Q: The target is an anti-sigma-factor antagonist from Kosmotoga, possibly one domain of it: MIKELVIDQDRFTASSCSELLSTIEKLTDFDILALNMKNVQLIDSSGVATLLILRRKLEFKGKRLVILSPTPNVKRVFMIMGINKVLEIVDNLSEVSDNREKK

The starting binder is a nanobody: QVKLQQSGGGLVQPGGSLRLSCAASESNFSFQFYGWYRQAPGNQRELVATIYDDDETDYADSVKGRFTISRDNAKNTVYLQMNNLEPGDTAVYYCNLIPFSGDAPVEEYWGQGTQVTVSS

Co-folded model of the target and the binder:
């Protein structure tokens, strides 16, 4: 079960953290959270930290985090920072495997 | 390159306690997440405890109240105190570090693993 959540902010920074985590705590009935970042033009170190915190919180519930459709600017930051090694990043949902870590 | 050296572990009776240690080779990061994972034979690796950069902690439901993660920043070491151990806690335990600094790419580092066996 994939649940998609669209980030409506063009800047994903420290002020985004608590609101996003609170929203996600209310979500039920999913195995994979696809965080759609198509509208995000800027991410800073606080935003990256928020994504890593979210990954850990979902892992405790046996759930996966997937970053969906990052913009070219955000994708460049992710590649420079090596975020692709610690977060699953896809351009579209067809790239997501339900049992990737089990296989 | 960060290296994680684990120590502790072993054989213990049900109800017993163990303390695991994991020393990191460096600590010059803007922030860092430590975690303890475990893997029993035939199972997937499971996250059991995390300590965040602000010292907030999270635990898997199966270990809450029994396990405590902590760290000593002066020694670059994270610990897992395991109390009231049960046979279901038998696994190889791995420490994990996700460091973040402005000077280096983020990377996930794993310790070598420590066997914990709980049996009568």
């Amino acid at each position: 079960m994939i649940k998609e959540l669209v980030i409506d902010q063009d800047r994903f920074t420290a002020s985004s953290c608590s609101e996003l985590l609170s929203t996600i705590e209310k979500l039920t009935d999913f195995d994979i959270l696809a965080l759609n970042m198509k509208n995000v033009q800027l991410i800073d170190s606080s935003g990256v930290a928020t994504l890593l915190i979210l990954r850990r919180k979902l892992e405790f519930k046996g759930k996966r985090l997937v970053i969906l459709s990052p913009t070219p600017n955000v994708k460049r930051v992710f590649m420079i920072m090596g975020i692709n090694k610690v977060l699953e990043i896809v351009d579209n949902l067809s790239e997501v495997s339900d049992n990737r870590e089990k296989k | 390159q960060v290296k994680l050296q684990q120590s502790g572990g072993g054989l213990v009776q049900p109800g017993g306690s163990l303390r695991l240690s994991c020393a990191a080779s460096e600590s010059n990061f803007s922030f860092q997440f430590y975690g303890w994972y475990r893997q029993a034979p035939g199972n997937q690796r499971e996250l059991v405890a995390t300590i965040y950069d602000d010292d907030e902690t999270d635990y898997a439901d199966s270990v809450k109240g029994r396990f405590t993660i902590s760290r000593d920043n002066a020694k670059n070491t994270v610990y897992l105190q395991m109390n009231n151990l049960e046979p279901g806690d038998t696994a190889v335990y791995y420490c994990n570090l996700i460091p973040f600094s402005g000077d280096a790419p983020v990377e996930e580092y794993w310790g070598q693993g420590t066997q914990v066996t709980v049996s009568s």

Where do they meet?

A: On a mostly helical surface spanning the target's Ser45 to Phe60 and Met81 to Val86, where hydrophobic residues lie beside the charged Arg55, Arg56, Lys57 and Glu59. The binder uses all three CDR loops and some framework. Numbering is sequential along each chain, not an antibody scheme. Every structure and binding change here is computed, and none is confirmed by measurement.

Q: The first trial is Tyr52→Asp in the binder's CDR2. Does it hold the target any differently?

A: Yes, it is predicted to lose hold. The tyrosine lies against the target's Ile53 and Arg56, whereas aspartate makes no lasting contact. Backbone hydrogen bonds to that arginine appear elsewhere, but the binder's Asp58 loses its salt bridge to the target's Lys57. A negative charge seems a poor substitute for the ring's broad surface.

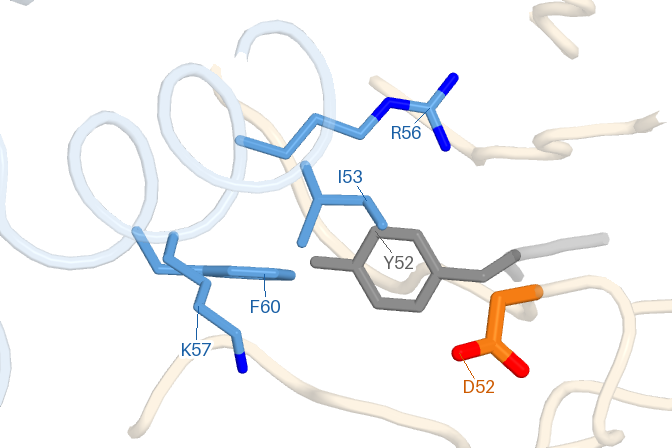
Tyr52→Asp beside the target's Ile53, Arg56, Lys57 and Phe60, with the old side chain gray, the new one orange and target residues blue. Here and below, any dashes link polar atoms that lie close in one sampled model; a bond that most other predictions lack is treated as absent in the text.

Q: Is complex formation favoured or disfavoured by Asn96→Trp in CDR3?

A: Disfavoured, by prediction. Asparagine hydrogen-bonds to the target's Arg56, while tryptophan only rests against it. Despite new salt bridges elsewhere, a small polar partner appears to suit this arginine better.

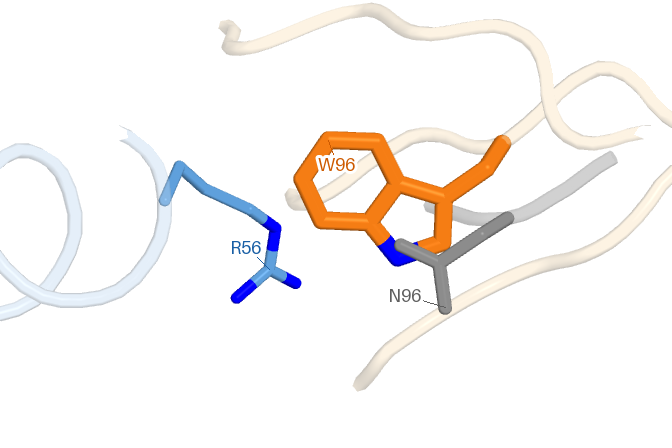
Asn96→Trp beside the target's Arg56.

Q: Is Tyr59→His in CDR2 worth synthesizing for tighter binding?

A: Probably not; predicted binding is about unchanged. Either ring only grazes the target's Phe60, and a new contact there from the binder's Ala60 brings no evident benefit.

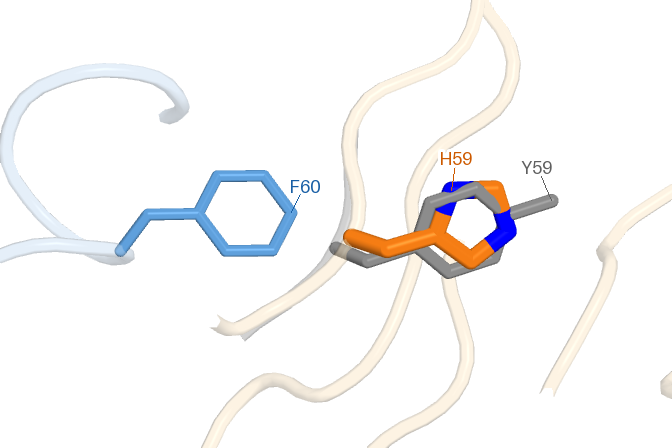
Tyr59→His beside the target's Phe60.

Q: Do Phe31→Thr, Thr50→Val, Ile98→Val and Phe100→Tyr, spread over the three loops, change the hold?

A: Yes, the predicted hold is far weaker, with no reliable binding arrangement. In the incumbent, our best design so far, Phe31 covers the target's Ala49, Thr50 hydrogen-bonds to its Arg56, and Phe100 sits against its Ser45, Val48 and Met81. Losing a ring or adding a hydroxyl to a largely nonpolar patch could hurt, but no replacement can be singled out.

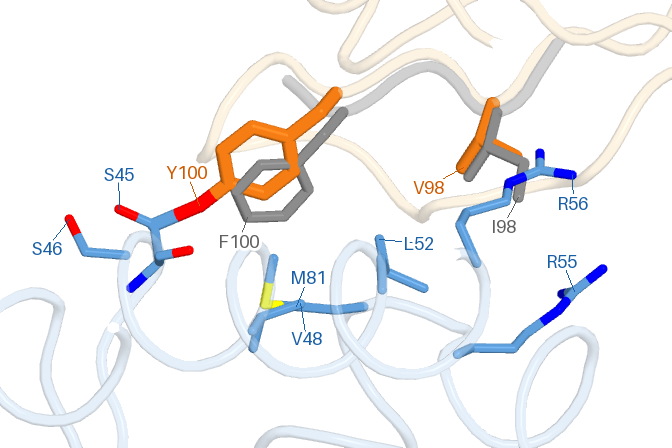
Phe100→Tyr and Ile98→Val near the target's Val48, Leu52, Arg56 and Met81.

Q: Does Asp58→Phe in CDR2 favour the complex?

A: It is predicted to disfavour it strongly, and the binder's placement becomes uncertain. Aspartate forms a salt bridge with the target's Lys57 and touches its Phe60. Phenylalanine cannot pair with that charge and needs more room; either could explain the loss.

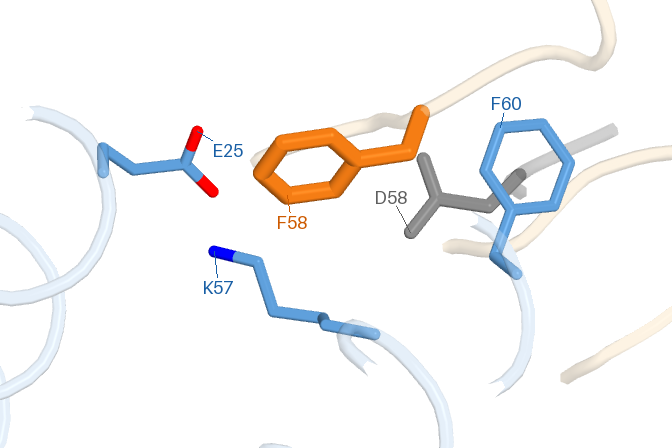
Asp58→Phe near the target's Glu25, Lys57 and Phe60.

Q: Is a CDR3 with Asn96→Tyr, Ile98→Val, Phe100→Gln and Glu108→Lys worth making?

A: No, it is predicted to bind far worse, with no trustworthy model of the complex. The set removes the asparagine that bonds to the target's Arg56, makes a hydrophobic contact residue polar, and reverses the charge facing the target's Arg55. Their separate costs are unknown.

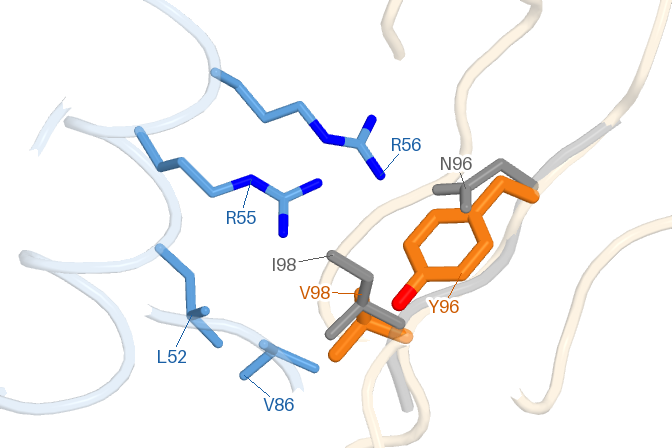
Ile98→Val and Asn96→Tyr, laid onto the incumbent's pose, near the target's Leu52, Arg55, Arg56 and Val86.

Q: How is the hold with Thr50→Ser, Tyr52→His, Asp58→Thr and Tyr59→Ala, all in CDR2?

A: Far weaker in the prediction, which finds no convincing fit. The incumbent uses this loop to cover the target's Ile53, Arg56 and Phe60 and pair with its Lys57. Shrinking side chains while removing the acid plausibly leaves too little contact.

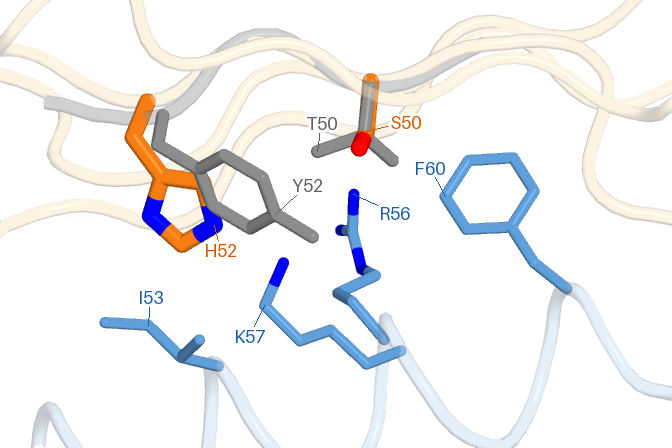
Tyr52→His and Thr50→Ser, laid onto the incumbent's pose, near the target's Ile53, Arg56, Lys57 and Phe60.

Q: Is the complex favoured or disfavoured by Gly35→Ser in CDR1?

A: Favoured, by prediction, so this becomes the incumbent. Glycine hardly reaches the target's Arg56, but serine hydrogen-bonds to it. The binder's Thr50 loses its bond to that arginine, while framework Tyr37 gains one and Leu47 settles alongside. A small hydroxyl seems to help complete a polar pocket around it.

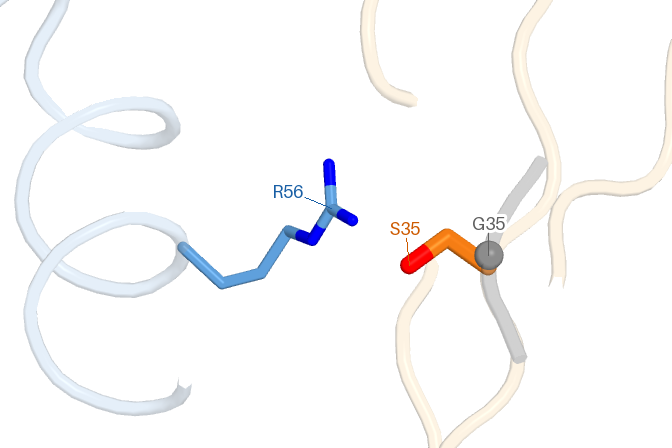
Gly35→Ser beside the target's Arg56.

Q: Is Ser35→Arg worth synthesizing?

A: No, predicted binding is far worse, and no dependable pose emerges. The replacement removes serine's hydrogen bond and would put a long, positive side chain beside the target's Arg56, probably causing crowding and repulsion.

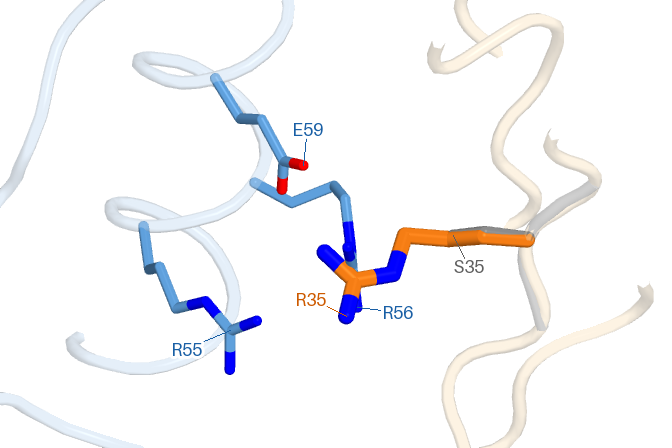
Ser35→Arg, laid onto the incumbent's pose, near the target's Arg55, Arg56 and Glu59.

Q: Does Tyr52→Arg alter the hold?

A: Yes, it is predicted to loosen. Tyrosine now spans the target's Ile53, Arg56 and Lys57, and arginine keeps only the isoleucine contact. Since both charges fare worse here, the ring's packing is probably what counts.

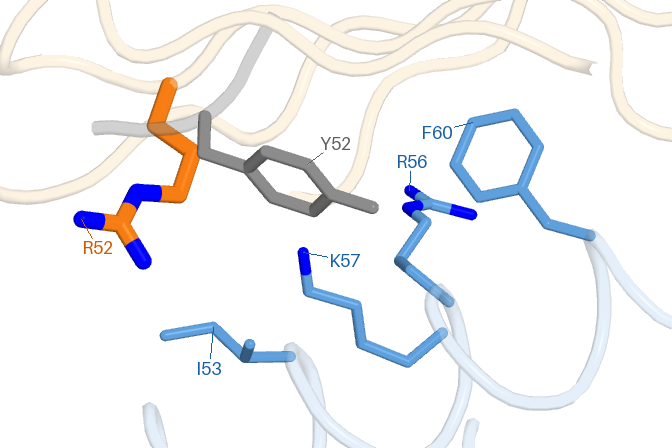
Tyr52→Arg beside the target's Ile53, Arg56, Lys57 and Phe60.

Q: Does Glu108→Asp in CDR3 favour or disfavour the complex?

A: Neither; predicted formation is essentially unaffected. Glutamate forms salt bridges with the target's Arg55 and Arg56, while the shorter aspartate only brushes its Arg55 and Val86. Those bridges apparently add little, though this trial retains the negative charge.

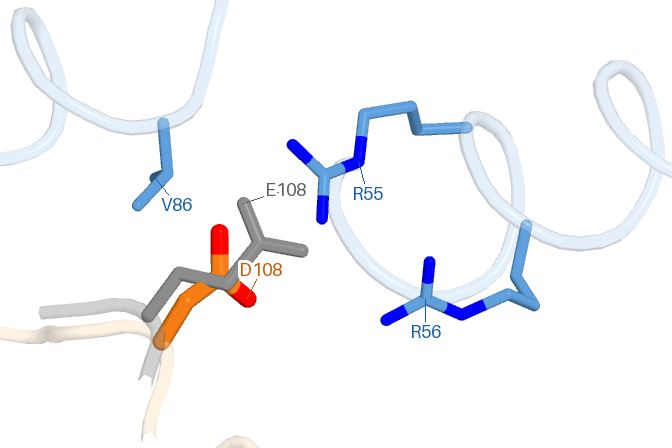
Glu108→Asp near the target's Arg55, Arg56 and Val86.

Q: Would Phe33→His, Tyr52→Leu, Ile98→Val and Glu108→Gln, across the three loops, be worth making?

A: No, the prediction is far worse binding, with the pose unresolved. The incumbent's Phe33 and Tyr52 together cover the target's Leu52, Ile53 and Arg56. Making one polar and the other smaller may undermine that cover, though the other replacements could contribute.

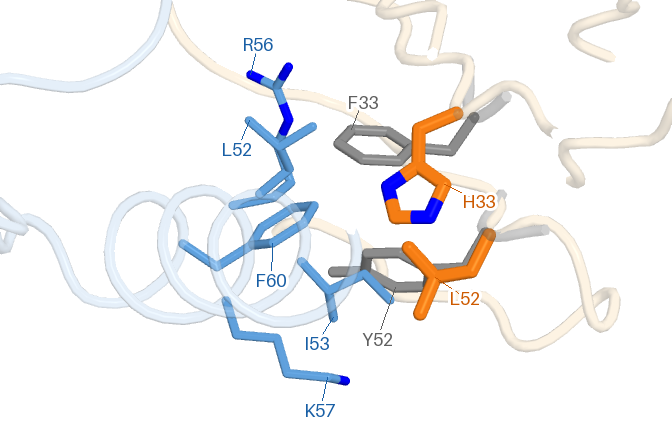
Phe33→His and Tyr52→Leu, laid onto the incumbent's pose, near the target's Leu52, Ile53, Arg56 and Lys57.

Q: With Phe33→Ile in CDR1, does the binder hold on any differently?

A: Yes, it is predicted to hold far better, and becomes the incumbent, keeping Ser35. Isoleucine retains the ring's contacts with the target's Leu52 and Ile53 but not its Arg56, and the binder's Phe31 now reaches that leucine too. An aliphatic side chain may fit this patch more comfortably, though the contacts hardly explain so large a gain.

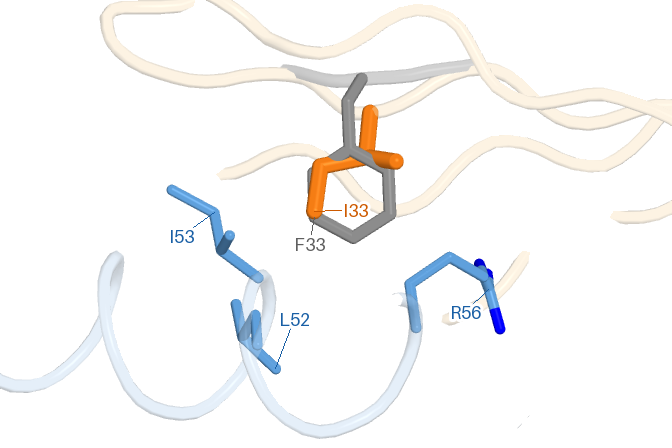
Phe33→Ile beside the target's Leu52, Ile53 and Arg56.

Q: Is complex formation favoured by Phe31→Tyr and Ser35→Ala with Asn96→Met and, further along CDR3, Pro105→Ser?

A: It is heavily disfavoured in the prediction, with no credible pose. Two hydrogen-bond partners of the target's Arg56 disappear together. The ring over its Ala49, Leu52 and Ile53 also gains a hydroxyl, and the proline against its Met81 goes. Any of these might matter.

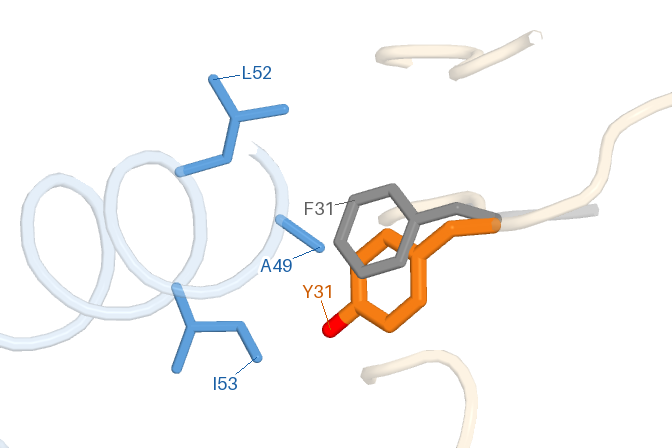
Phe31→Tyr beside the target's Ala49, Leu52 and Ile53.

Q: Is Tyr59→Phe worth synthesizing?

A: Probably not; binding is predicted to stay much the same. With or without the hydroxyl, the ring just skims the target's Phe60.

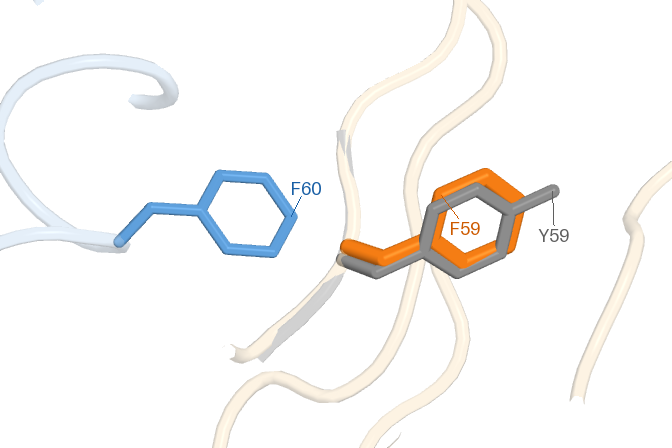
Tyr59→Phe beside the target's Phe60.

Q: Does the hold change with Ile33→Met plus Ile98→Val, Gly102→Ser and Asp103→Ser in CDR3?

A: Yes, it is predicted to improve, and all four enter the incumbent. Methionine keeps the contacts with the target's Leu52 and Ile53 and adds its Arg56. Valine still meets that leucine, now joined by the binder's Val106, and neither serine makes steady contact. The binder's Glu108 loses its bridge to the target's Arg55. Better hydrophobic fit is plausible, but the credit belongs to the set.

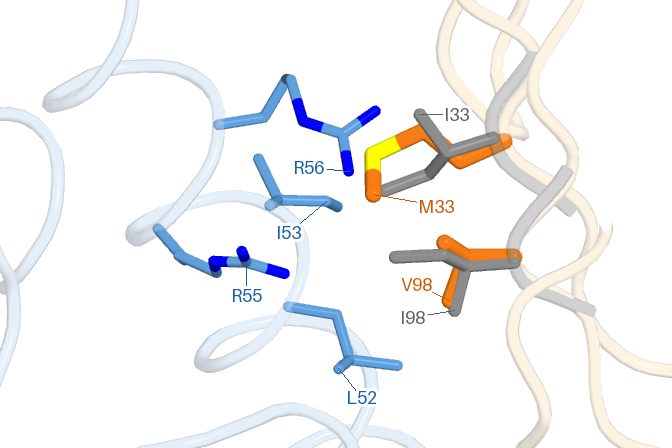
Ile33→Met and Ile98→Val near the target's Leu52, Ile53, Arg55 and Arg56.

Q: Is the complex favoured or disfavoured by Tyr59→Asp?

A: Neither, by prediction. Aspartate also stays at the fringe of the target's Phe60. With histidine, phenylalanine and aspartate all tolerated, this position appears to contribute little.

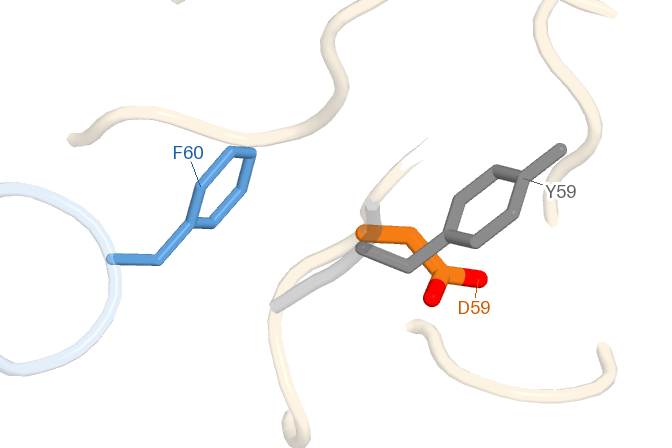
Tyr59→Asp beside the target's Phe60.

Q: Is Thr50→Met in CDR2 worth making?

A: No, it is expected to bind worse. Both side chains touch the target's Arg56 and Phe60, but with methionine the binder's Tyr37, Leu47 and Tyr52 all lose their contacts with that arginine. The longer chain probably disturbs the pocket around it.

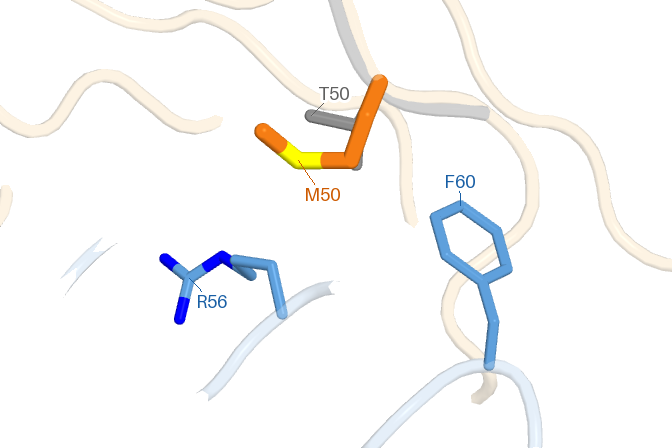
Thr50→Met beside the target's Arg56 and Phe60.

Q: How is the hold with Ser35→Leu, Thr50→Leu, Tyr52→Trp and, in CDR3, Glu107→His?

A: It is predicted to be far weaker, and no pose can be trusted. Three residues around the target's Arg56 grow, one losing its hydrogen bond, and the acid paired with the target's Lys85 is removed. Crowding is a reasonable guess, but the effects cannot be separated.

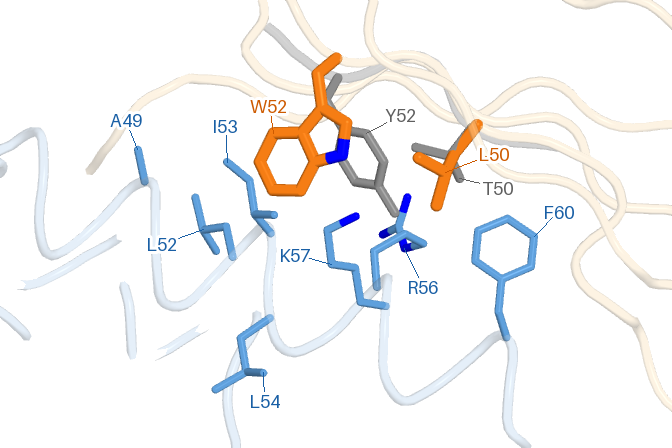
Tyr52→Trp and Thr50→Leu, laid onto the incumbent's pose, near the target's Ile53, Arg56, Lys57 and Phe60.

Q: Which design comes out best overall?

A: The one carrying Phe33→Met, Gly35→Ser, Ile98→Val, Gly102→Ser and Asp103→Ser. It is predicted to bind far better than the start, with a confidently modelled interface. Its sequence is: QVKLQQSGGGLVQPGGSLRLSCAASESNFSFQMYSWYRQAPGNQRELVATIYDDDETDYADSVKGRFTISRDNAKNTVYLQMNNLEPGDTAVYYCNLVPFSSSAPVEEYWGQGTQVTVSS

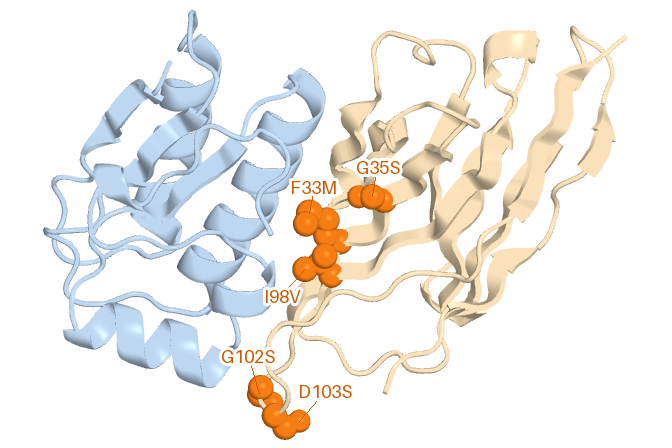
The final complex, with the target pale blue, the binder pale orange and side chains that differ from the start as orange spheres.

Q: What does this target want from a binder?

A: The predictions favour a close-fitting pocket for the target's Arg56. The binder's Ser35, Tyr37 and Asn96 supply hydrogen bonds, while Leu47, Thr50 and Tyr52 pack around it. Positions 35, 50 and 96 do best with small polar side chains, and 52 with its tyrosine.

They also favour nonpolar cover for the target's Leu52 and Ile53, with an aliphatic residue at binder position 33 beside Phe31. The binder's Val98, Phe100, Pro105 and Val106 extend that cover across the leucine and toward the target's Met81, though none is tested alone.

Among the binder's acids, Asp58 facing the target's Lys57 looks worth keeping. Glu56 and Glu107 also pair with target lysines, with unproven benefit, whereas position 108 can spare its salt bridges and position 59 is tolerant. The predictions argue against added bulk or positive charge around the target's Arg56, either charge at binder position 52, and trading Asp58 for a hydrophobic ring.